# Editing a nanobody against a Rap1a immunity protein domain-containing protein

The starting design is a 124-residue nanobody that sits against a largely helical surface of its target, a Rap1a immunity protein domain-containing protein. All structures and effects described here come from computation, and none has been measured in an experiment.

Target sequence, possibly one domain of the protein: MKKLIIIFLALIATPYGHAGTLNWYRVNCIEDSSKVGICNAVVSSTISGIISGYAVADKKPFFCENRYFASEYLHTANRFKPYAKSLTENTYTIKQQKSILLSDFIVEYLKSDLPLEECSDK

Starting nanobody: EVQLVESGGGLVQPGGSLRLSCAASGRTFRFLTMGWYRQAPGKGRELVAGIIIGFDLPGYADSVKGRFTISRDNAKNTLYLQMNSLRPEDTAVYYCAFRRVTVRGGPVLNYEYWGQGTLVTVSS

Here is the predicted structure of the unmutated complex.
């Protein structure tokens, strides 16, 4: 009960400033270089949460989860950020970026970065 | 490699309809966008309609909104453009294009795949 209320309130915290949208990431992480720590943490925590969700559901993820271990935080951010920069500049309108949840966008990134058939990389 | 082949073009009277198809063959990937472009005589190539695949977000040029509908089948091998209420200004060669983005191995790589085009002529 309280966990759902807290999550819901966090999603309505500000009109353009909370870490829930692709637009927030573009403004605060792509166009602003001063928040690297928060930007890396948001992405890494989201991916860790997705992996944990699959584990709790006893399901196999659709992506190479071993590439997104906690020890790979910098690699994940260094791969995700250029992907997000390319798409926010060349593919999505600002209106679309304001309506796309960052978590949903990260799922699309995971689908396109490393398909399961290529998980044998060392 | 991906090969794209457009079909369904032809001659049609103003007010008529055509349905364009774009079939993909060869090695397939998870594409980022699929779209239709057109090039009229003496003009540059312009985007007509596109779909962002992961979010099923269709977009249309203002000149075709309400008249054209972009879609794809459930197998996701074929892209369509339903063109209704056609006007002489819609006369052009129509191209389909699929776009793929990857970051595997470092830098962001963009791949674009284009068909050869299909002619649409709207004339009395």
């Amino acid at each position: 009960m309280k966990k759902l209320i807290i999550i819901f309130l966090a999603l309505i915290a500000t009109p353009y400033g909370h870490a829930g949208t692709l637009n927030w990431y573009r403004v605060n992480c792509i166009e602003d270089s001063s928040k690297v720590g928060i930007c890396n943490a948001v992405v890494s925590s989201t991916i860790s949460g997705i992996i944990s969700g699959y584990a709790v559901a006893d399901k196999k993820p659709f992506f190479c989860e071993n590439r997104y271990f906690a020890s790979e935080y910098l690699h994940t951010a260094n791969r995700f950020k250029p992907y997000a920069k390319s798409l926010t500049e060349n593919t999505y309108t600002i209106k679309q970026q304001k309506s796309i949840l960052l978590s949903d966008f990260i799922v699309e990134y995971l689908k396109s970065d490393l398909p399961l058939e290529e998980c044998s990389d060392k | 490699e991906v090969q794209l082949v457009e079909s369904g073009g032809g001659l049609v009277q103003p007010g008529g309809s055509l349905r364009l198809s774009c079939a993909a063959s060869g090695r397939t990937f998870r594409f980022l966008t699929m779209g239709w472009y057109r090039q009229a005589p003496g003009k540059g190539r312009e985007l007509v309609a596109g779909i962002i695949i992961g979010f099923d977000l269709p977009g249309y040029a203002d000149s075709v909104k309400g008249r054209f509908t972009i879609s794809r089948d459930n197998a996701k091998n074929t892209l369509y453009l339903q063109m209704n209420s056609l006007r002489p200004e819609d006369t052009a060669v129509y191209y389909c294009a699929f776009r793929r983005v990857t970051v595997r191995g470092g830098p962001v790589l963009n791949y674009e795949y284009w068909g050869q085009g299909t002619l649409v002529t709207v004339s009395s």

Residues are numbered sequentially along each chain, without an antibody numbering scheme. All three binding loops meet the target. In CDR1, R30 forms a salt bridge with target E108, and L32 rests on target L87 and T91. In CDR2, I52, F55 and L57 cover a patch around target Y92 and I100. In CDR3, R99 hydrogen-bonds to target T91, R104 pairs with target E118, and V101, V103 and V108 lie along the helix bearing target P82 and Y83.

Each round edits the reference, meaning the best nanobody so far, and is judged against it.

## Round 1: V to P at position 103

What happens when a valine in CDR3 becomes proline?

Result: Predicted binding is weaker. V103 lies against target R79, Y83 and D113, whereas the proline variant cannot be placed reliably. Proline restricts the backbone, which may not suit this version of the loop. The edit is dropped.

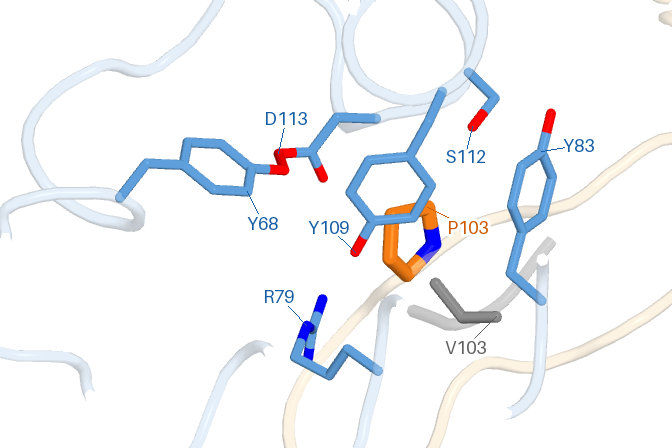
V to P at position 103, with the old side chain in gray, the new one in orange and target Y68, R79, Y83, Y109, S112 and D113 in blue. Each close-up shows one of several predicted models, with close polar atoms joined by dashes; only those that persist from model to model count as bonds in the text.

## Round 2: R to K at position 30

What comes of exchanging one positive residue for another in CDR1?

Result: The exchange weakens predicted binding. R30 pairs with target E108 while resting against the like-charged target K111. The variant's placement is uncertain, but lysine's shorter reach and lack of a broad guanidinium group may make that pairing harder. R30 stays.

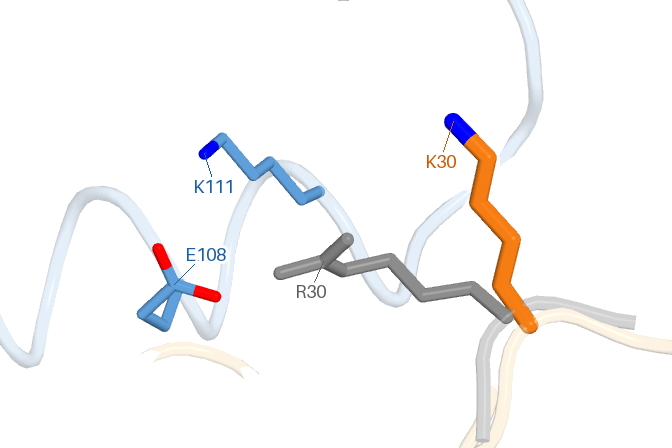
R to K at position 30, beside target E108 and K111.

## Round 3: V to F at position 108

How does an aromatic ring fare at this CDR3 position?

Result: The variant is predicted to bind more weakly. The binder's V108 sits on target P82, and with phenylalanine no dependable arrangement emerges. The ring may be too bulky so close to the helix, and valine is kept.

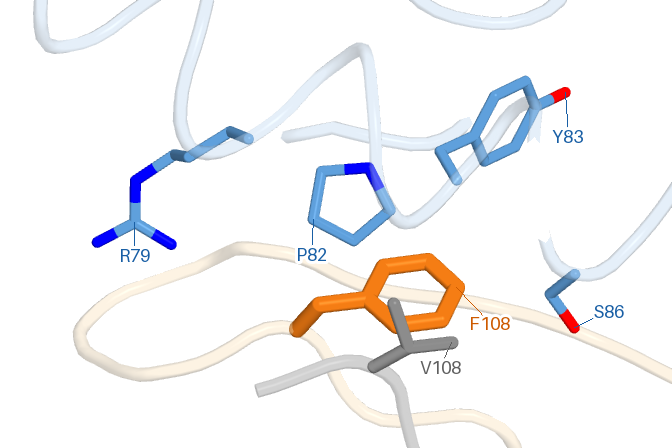
V to F at position 108, with target R79, P82, Y83 and S86.

## Round 4: L to D at position 32 and R to T at position 99

What follows when CDR1 gains an acid and CDR3 gives up an arginine?

Result: Predicted binding is stronger, and both edits enter the reference. L32 had rested on target L87 and T91, while D32 only grazes target Y83 and L87. T99 brushes target T91 without the hydrogen bond that R99 made.

The gains lie elsewhere. Binder L57 and G105 form backbone hydrogen bonds to target Q96 and D113 respectively, and binder V103 reaches target Y109. Binder R30 also stops pressing on target K111. The smaller side chains may let the nanobody settle differently, though neither edit can be credited alone.

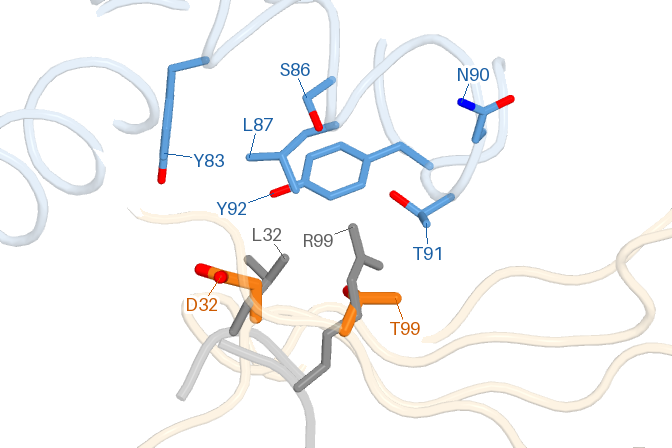
L to D at position 32 and R to T at position 99, near target Y83, L87, T91 and Y92.

## Round 5: V to P at position 103

How does this proline behave in the updated reference?

Result: Predicted binding is about the same. P103 keeps the valine's contacts with target Y83, Y109 and D113 and adds S112, but binder G105 loses its backbone hydrogen bond to target D113. Gain and loss may cancel, and V103 stays. The contrast with round 1 shows that an edit's effect depends on the rest of the design.

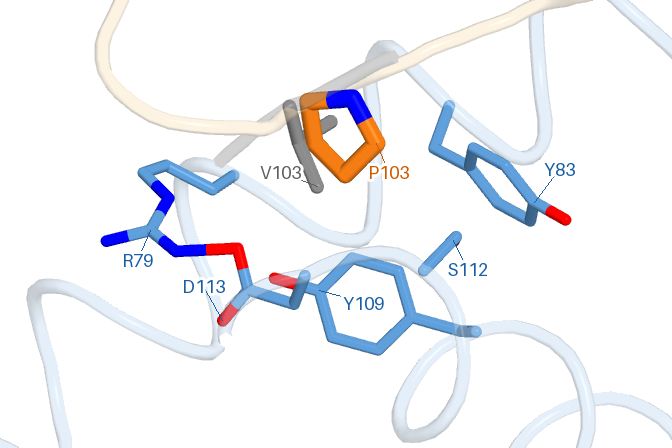
V to P at position 103, among target R79, Y83, Y109, S112 and D113.

## Round 6: L to E at position 57

What does a negative charge do in place of this CDR2 leucine?

Result: It makes predicted binding much weaker. L57 lies against target Q96 and I100, with its backbone hydrogen-bonded to Q96. The variant finds no convincing fit, plausibly because a carboxylate is costly to bury against an isoleucine. Leucine is retained.

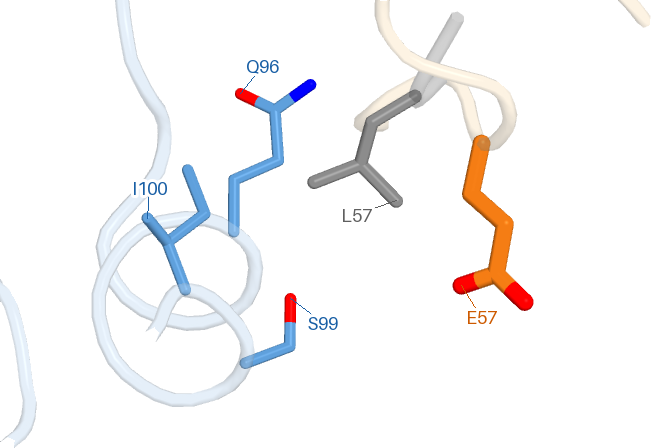
L to E at position 57, with the variant laid onto the earlier design's pose beside target Q96, S99 and I100.

## Round 7: L to F at position 57 and G to R at position 105

What if that leucine becomes aromatic while a CDR3 glycine becomes arginine?

Result: Together the edits give far weaker predicted binding. In the reference, L57 touches target Q96 and I100, and the G105 backbone bonds to target D113. The variant's position is too uncertain to show what becomes of these contacts, and this round alone cannot separate the edits. Neither is kept.

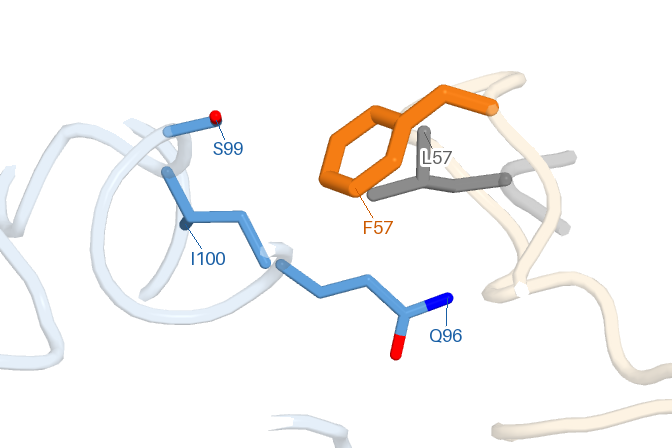
L to F at position 57, with target Q96, S99 and I100.

## Round 8: G to N at position 54

What is the effect of adding an amide side chain to CDR2?

Result: Predicted binding becomes stronger. G54 hardly reaches target E108, whereas N54 rests against it and forms a hydrogen bond. An amide can donate to a carboxylate without adding charge, which probably explains the gain. N54 joins the reference.

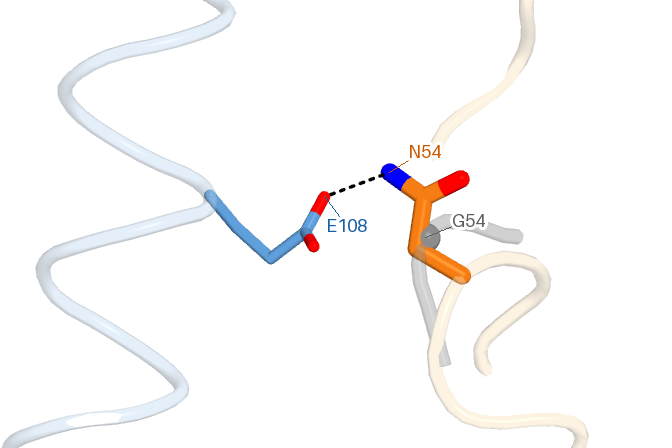
G to N at position 54, next to target E108.

## Round 9: D to I at position 32

How does the design respond when this CDR1 position is hydrophobic again?

Result: Binding is predicted to be much weaker. D32 only skims target Y83 and L87, which might look like good partners for isoleucine, yet the variant has no trustworthy placement. The aspartate's light contacts do not explain so large an effect, although rounds 4 and 9 both fit a preference against hydrophobic bulk here. D32 remains.

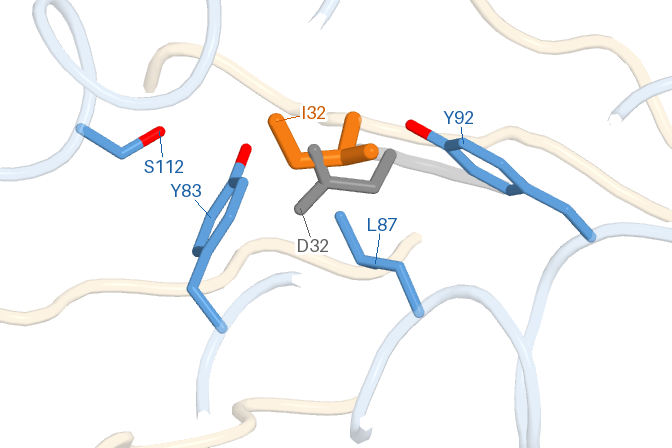
D to I at position 32, with target Y83, L87, Y92 and S112.

## Round 10: T to S at position 33

What does removing a methyl group from this CDR1 residue do?

Result: Predicted binding weakens. T33 nestles against target T91 and Y92, while serine keeps only a faint touch on T91. Binder L57 gains contact with target S99, but this apparently does not make up for the lost packing. Threonine stays.

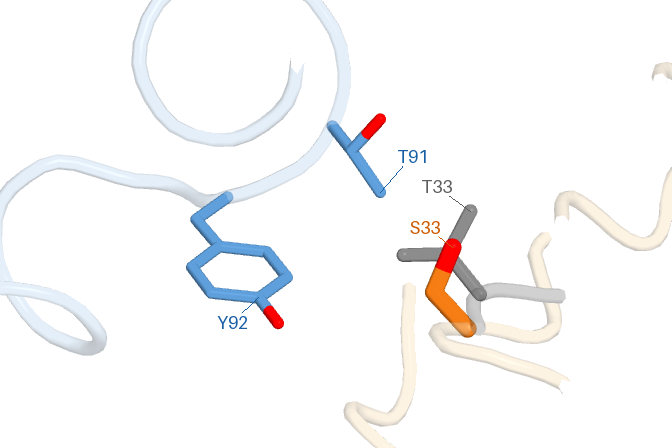
T to S at position 33, beside target T91 and Y92.

## Round 11: G to L at position 106

What happens when leucine replaces this glycine in CDR3?

Result: Much weaker binding is predicted. G106 just reaches target R79, and leucine finds no consistent partner on the target. Its neighbour G105 also loses the backbone hydrogen bond to target D113. Glycine may permit a loop shape that leucine cannot adopt, and it is kept.

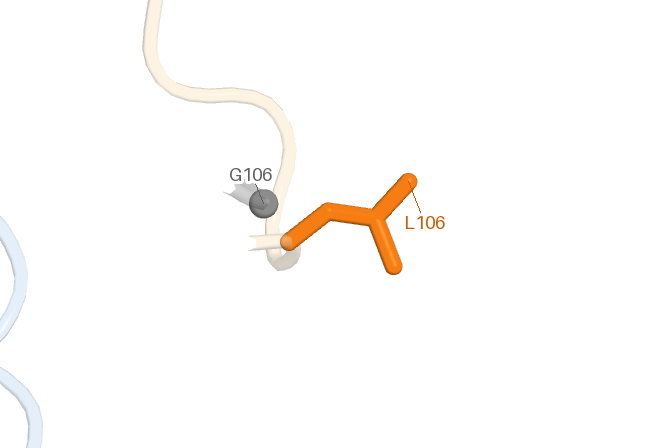
G to L at position 106, with no target residue close enough to be drawn.

## Round 12: F to Y at position 55 and L to F at position 57

How does CDR2 take an added hydroxyl and an added ring?

Result: Predicted binding is far weaker. F55 lies across target I100, D104, F105 and E108, and L57 shares the contact with I100. The variant cannot be positioned with confidence, so crowding of this patch is only a possibility. F57 also appears in round 7, which makes it a suspect, but it is never tested alone. Both edits are discarded.

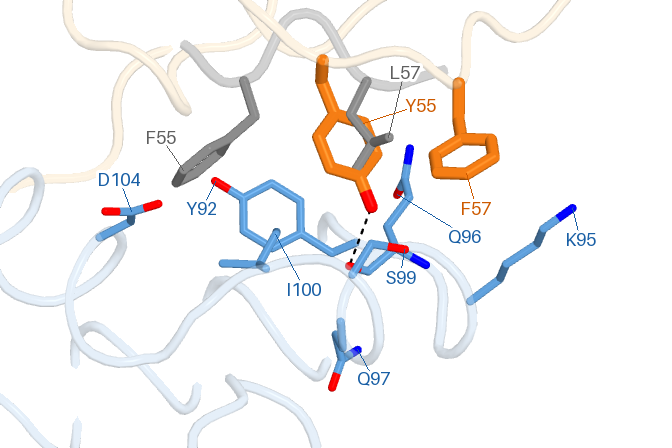
F to Y at position 55 and L to F at position 57, near target Y92, Q96, I100 and D104.

## Round 13: G to R at position 105

What does this CDR3 arginine do on its own?

Result: Predicted binding is essentially unchanged. The glycine's backbone hydrogen bond to target D113 gives way to a salt bridge with target D121. Binder V103 and G106 gain backbone hydrogen bonds to target R79, and binder R104 meets target E118. New contacts therefore need not mean a better design, and G105 stays. The outcome also suggests that F57 was the larger problem in round 7.

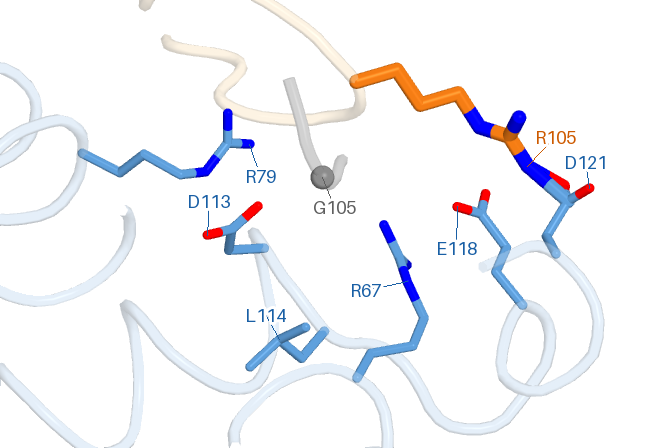
G to R at position 105, with target R79, D113, E118 and D121.

## Round 14: I to H at position 52 and V to T at position 103

What comes of making one residue more polar in each of CDR2 and CDR3?

Result: The pair greatly weakens predicted binding. I52 rests on target Y92 and Q96, and V103 on target R79, Y83, Y109 and D113. No reliable complex emerges for the variant. Polar groups may cover these tyrosines less well, though each edit's share is unknown. The reference is unchanged.

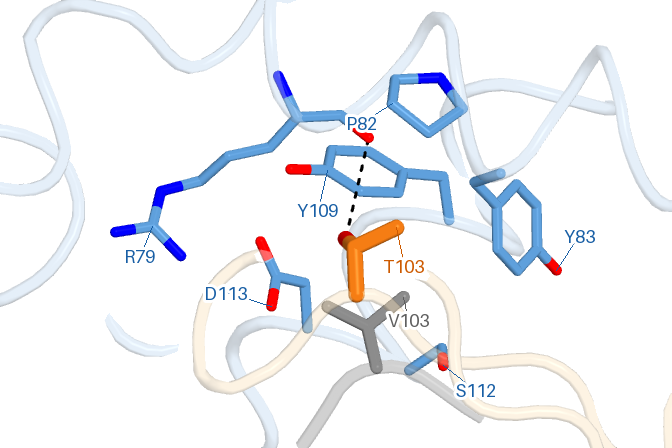
V to T at position 103, among target R79, Y83, Y109 and D113.

## Round 15: I to T at position 52

How does threonine compare with isoleucine at this CDR2 site?

Result: With threonine, predicted binding is much weaker. T52 still touches target Y92 and Q96, but binder L57 no longer packs against Q96. Keeping the same partners is evidently not enough, and a smaller, more polar side chain probably fills the space less well. I52 is retained.

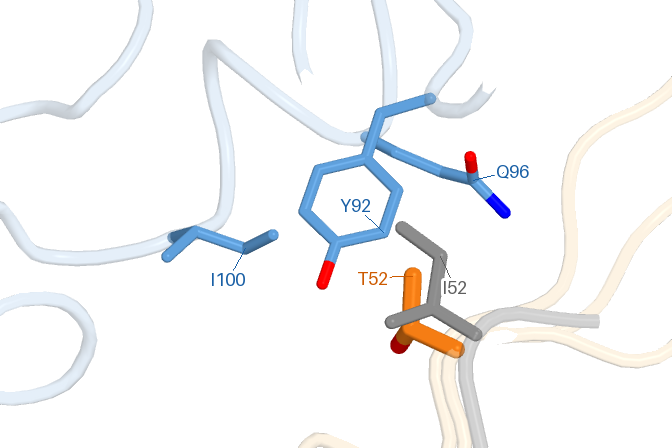
I to T at position 52, with target Y92, Q96 and I100.

## Round 16: N to K at position 110

What happens with a longer, positive side chain late in CDR3?

Result: Predicted binding is much stronger, and K110 enters the reference. N110 only brushes target S86 and N90. Lysine lies along target S86 and hydrogen-bonds to the backbone of S86 and E89, where a helix gives way to a loop. Such places often expose carbonyl oxygens, which would suit lysine's long reach and charged tip.

The interface also widens. Binder V101 meets target S86, and in the nanobody's framework, Y37 bonds to the backbone of target N90 while L47 rests on target T91.

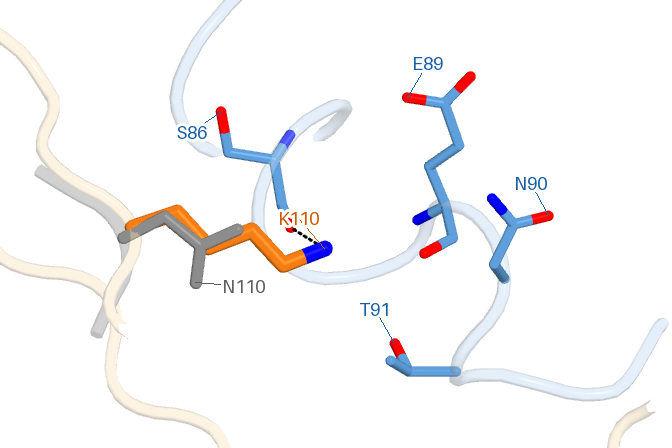
N to K at position 110, beside target S86, E89, N90 and T91.

## The final design

The best design comes from round 16, and its sequence is: EVQLVESGGGLVQPGGSLRLSCAASGRTFRFDTMGWYRQAPGKGRELVAGIIINFDLPGYADSVKGRFTISRDNAKNTLYLQMNSLRPEDTAVYYCAFTRVTVRGGPVLKYEYWGQGTLVTVSS

It carries L to D at position 32, G to N at position 54, R to T at position 99 and N to K at position 110. Its predicted binding is much stronger than that of the starting design. The interface is modelled with confidence, although framework K65 sits near the like-charged target K95.

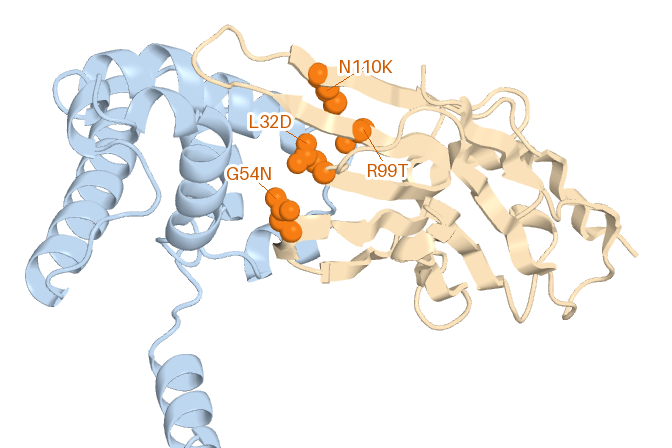
The whole final complex, with the target in pale blue, the binder in pale orange and the side chains that differ from the start as orange spheres.

## What does this target want from a binder?

The predictions favor hydrophobic side chains on two patches. Binder I52, F55 and L57 cover the area around target Y92, Q96 and I100, with binder T33 alongside. Binder V101, V103 and V108 cover target P82, Y83, L87 and Y109.

Around these patches, they favor hydrogen-bond donors that reach their partners: asparagine at position 54 for target E108, and above all lysine at position 110 for the target backbone at S86 and E89. They also favor D32 with T99, introduced as a pair, and keeping the binder's R30 and G106. Proline at position 103 and arginine at position 105 are tolerated in some settings but bring no gain.

The predictions argue against polar replacements at binder position 52, a negative charge or probably an aromatic ring at 57, and trimming the threonine at 33. They also disfavor added hydrophobic bulk at positions 32, 106 and 108.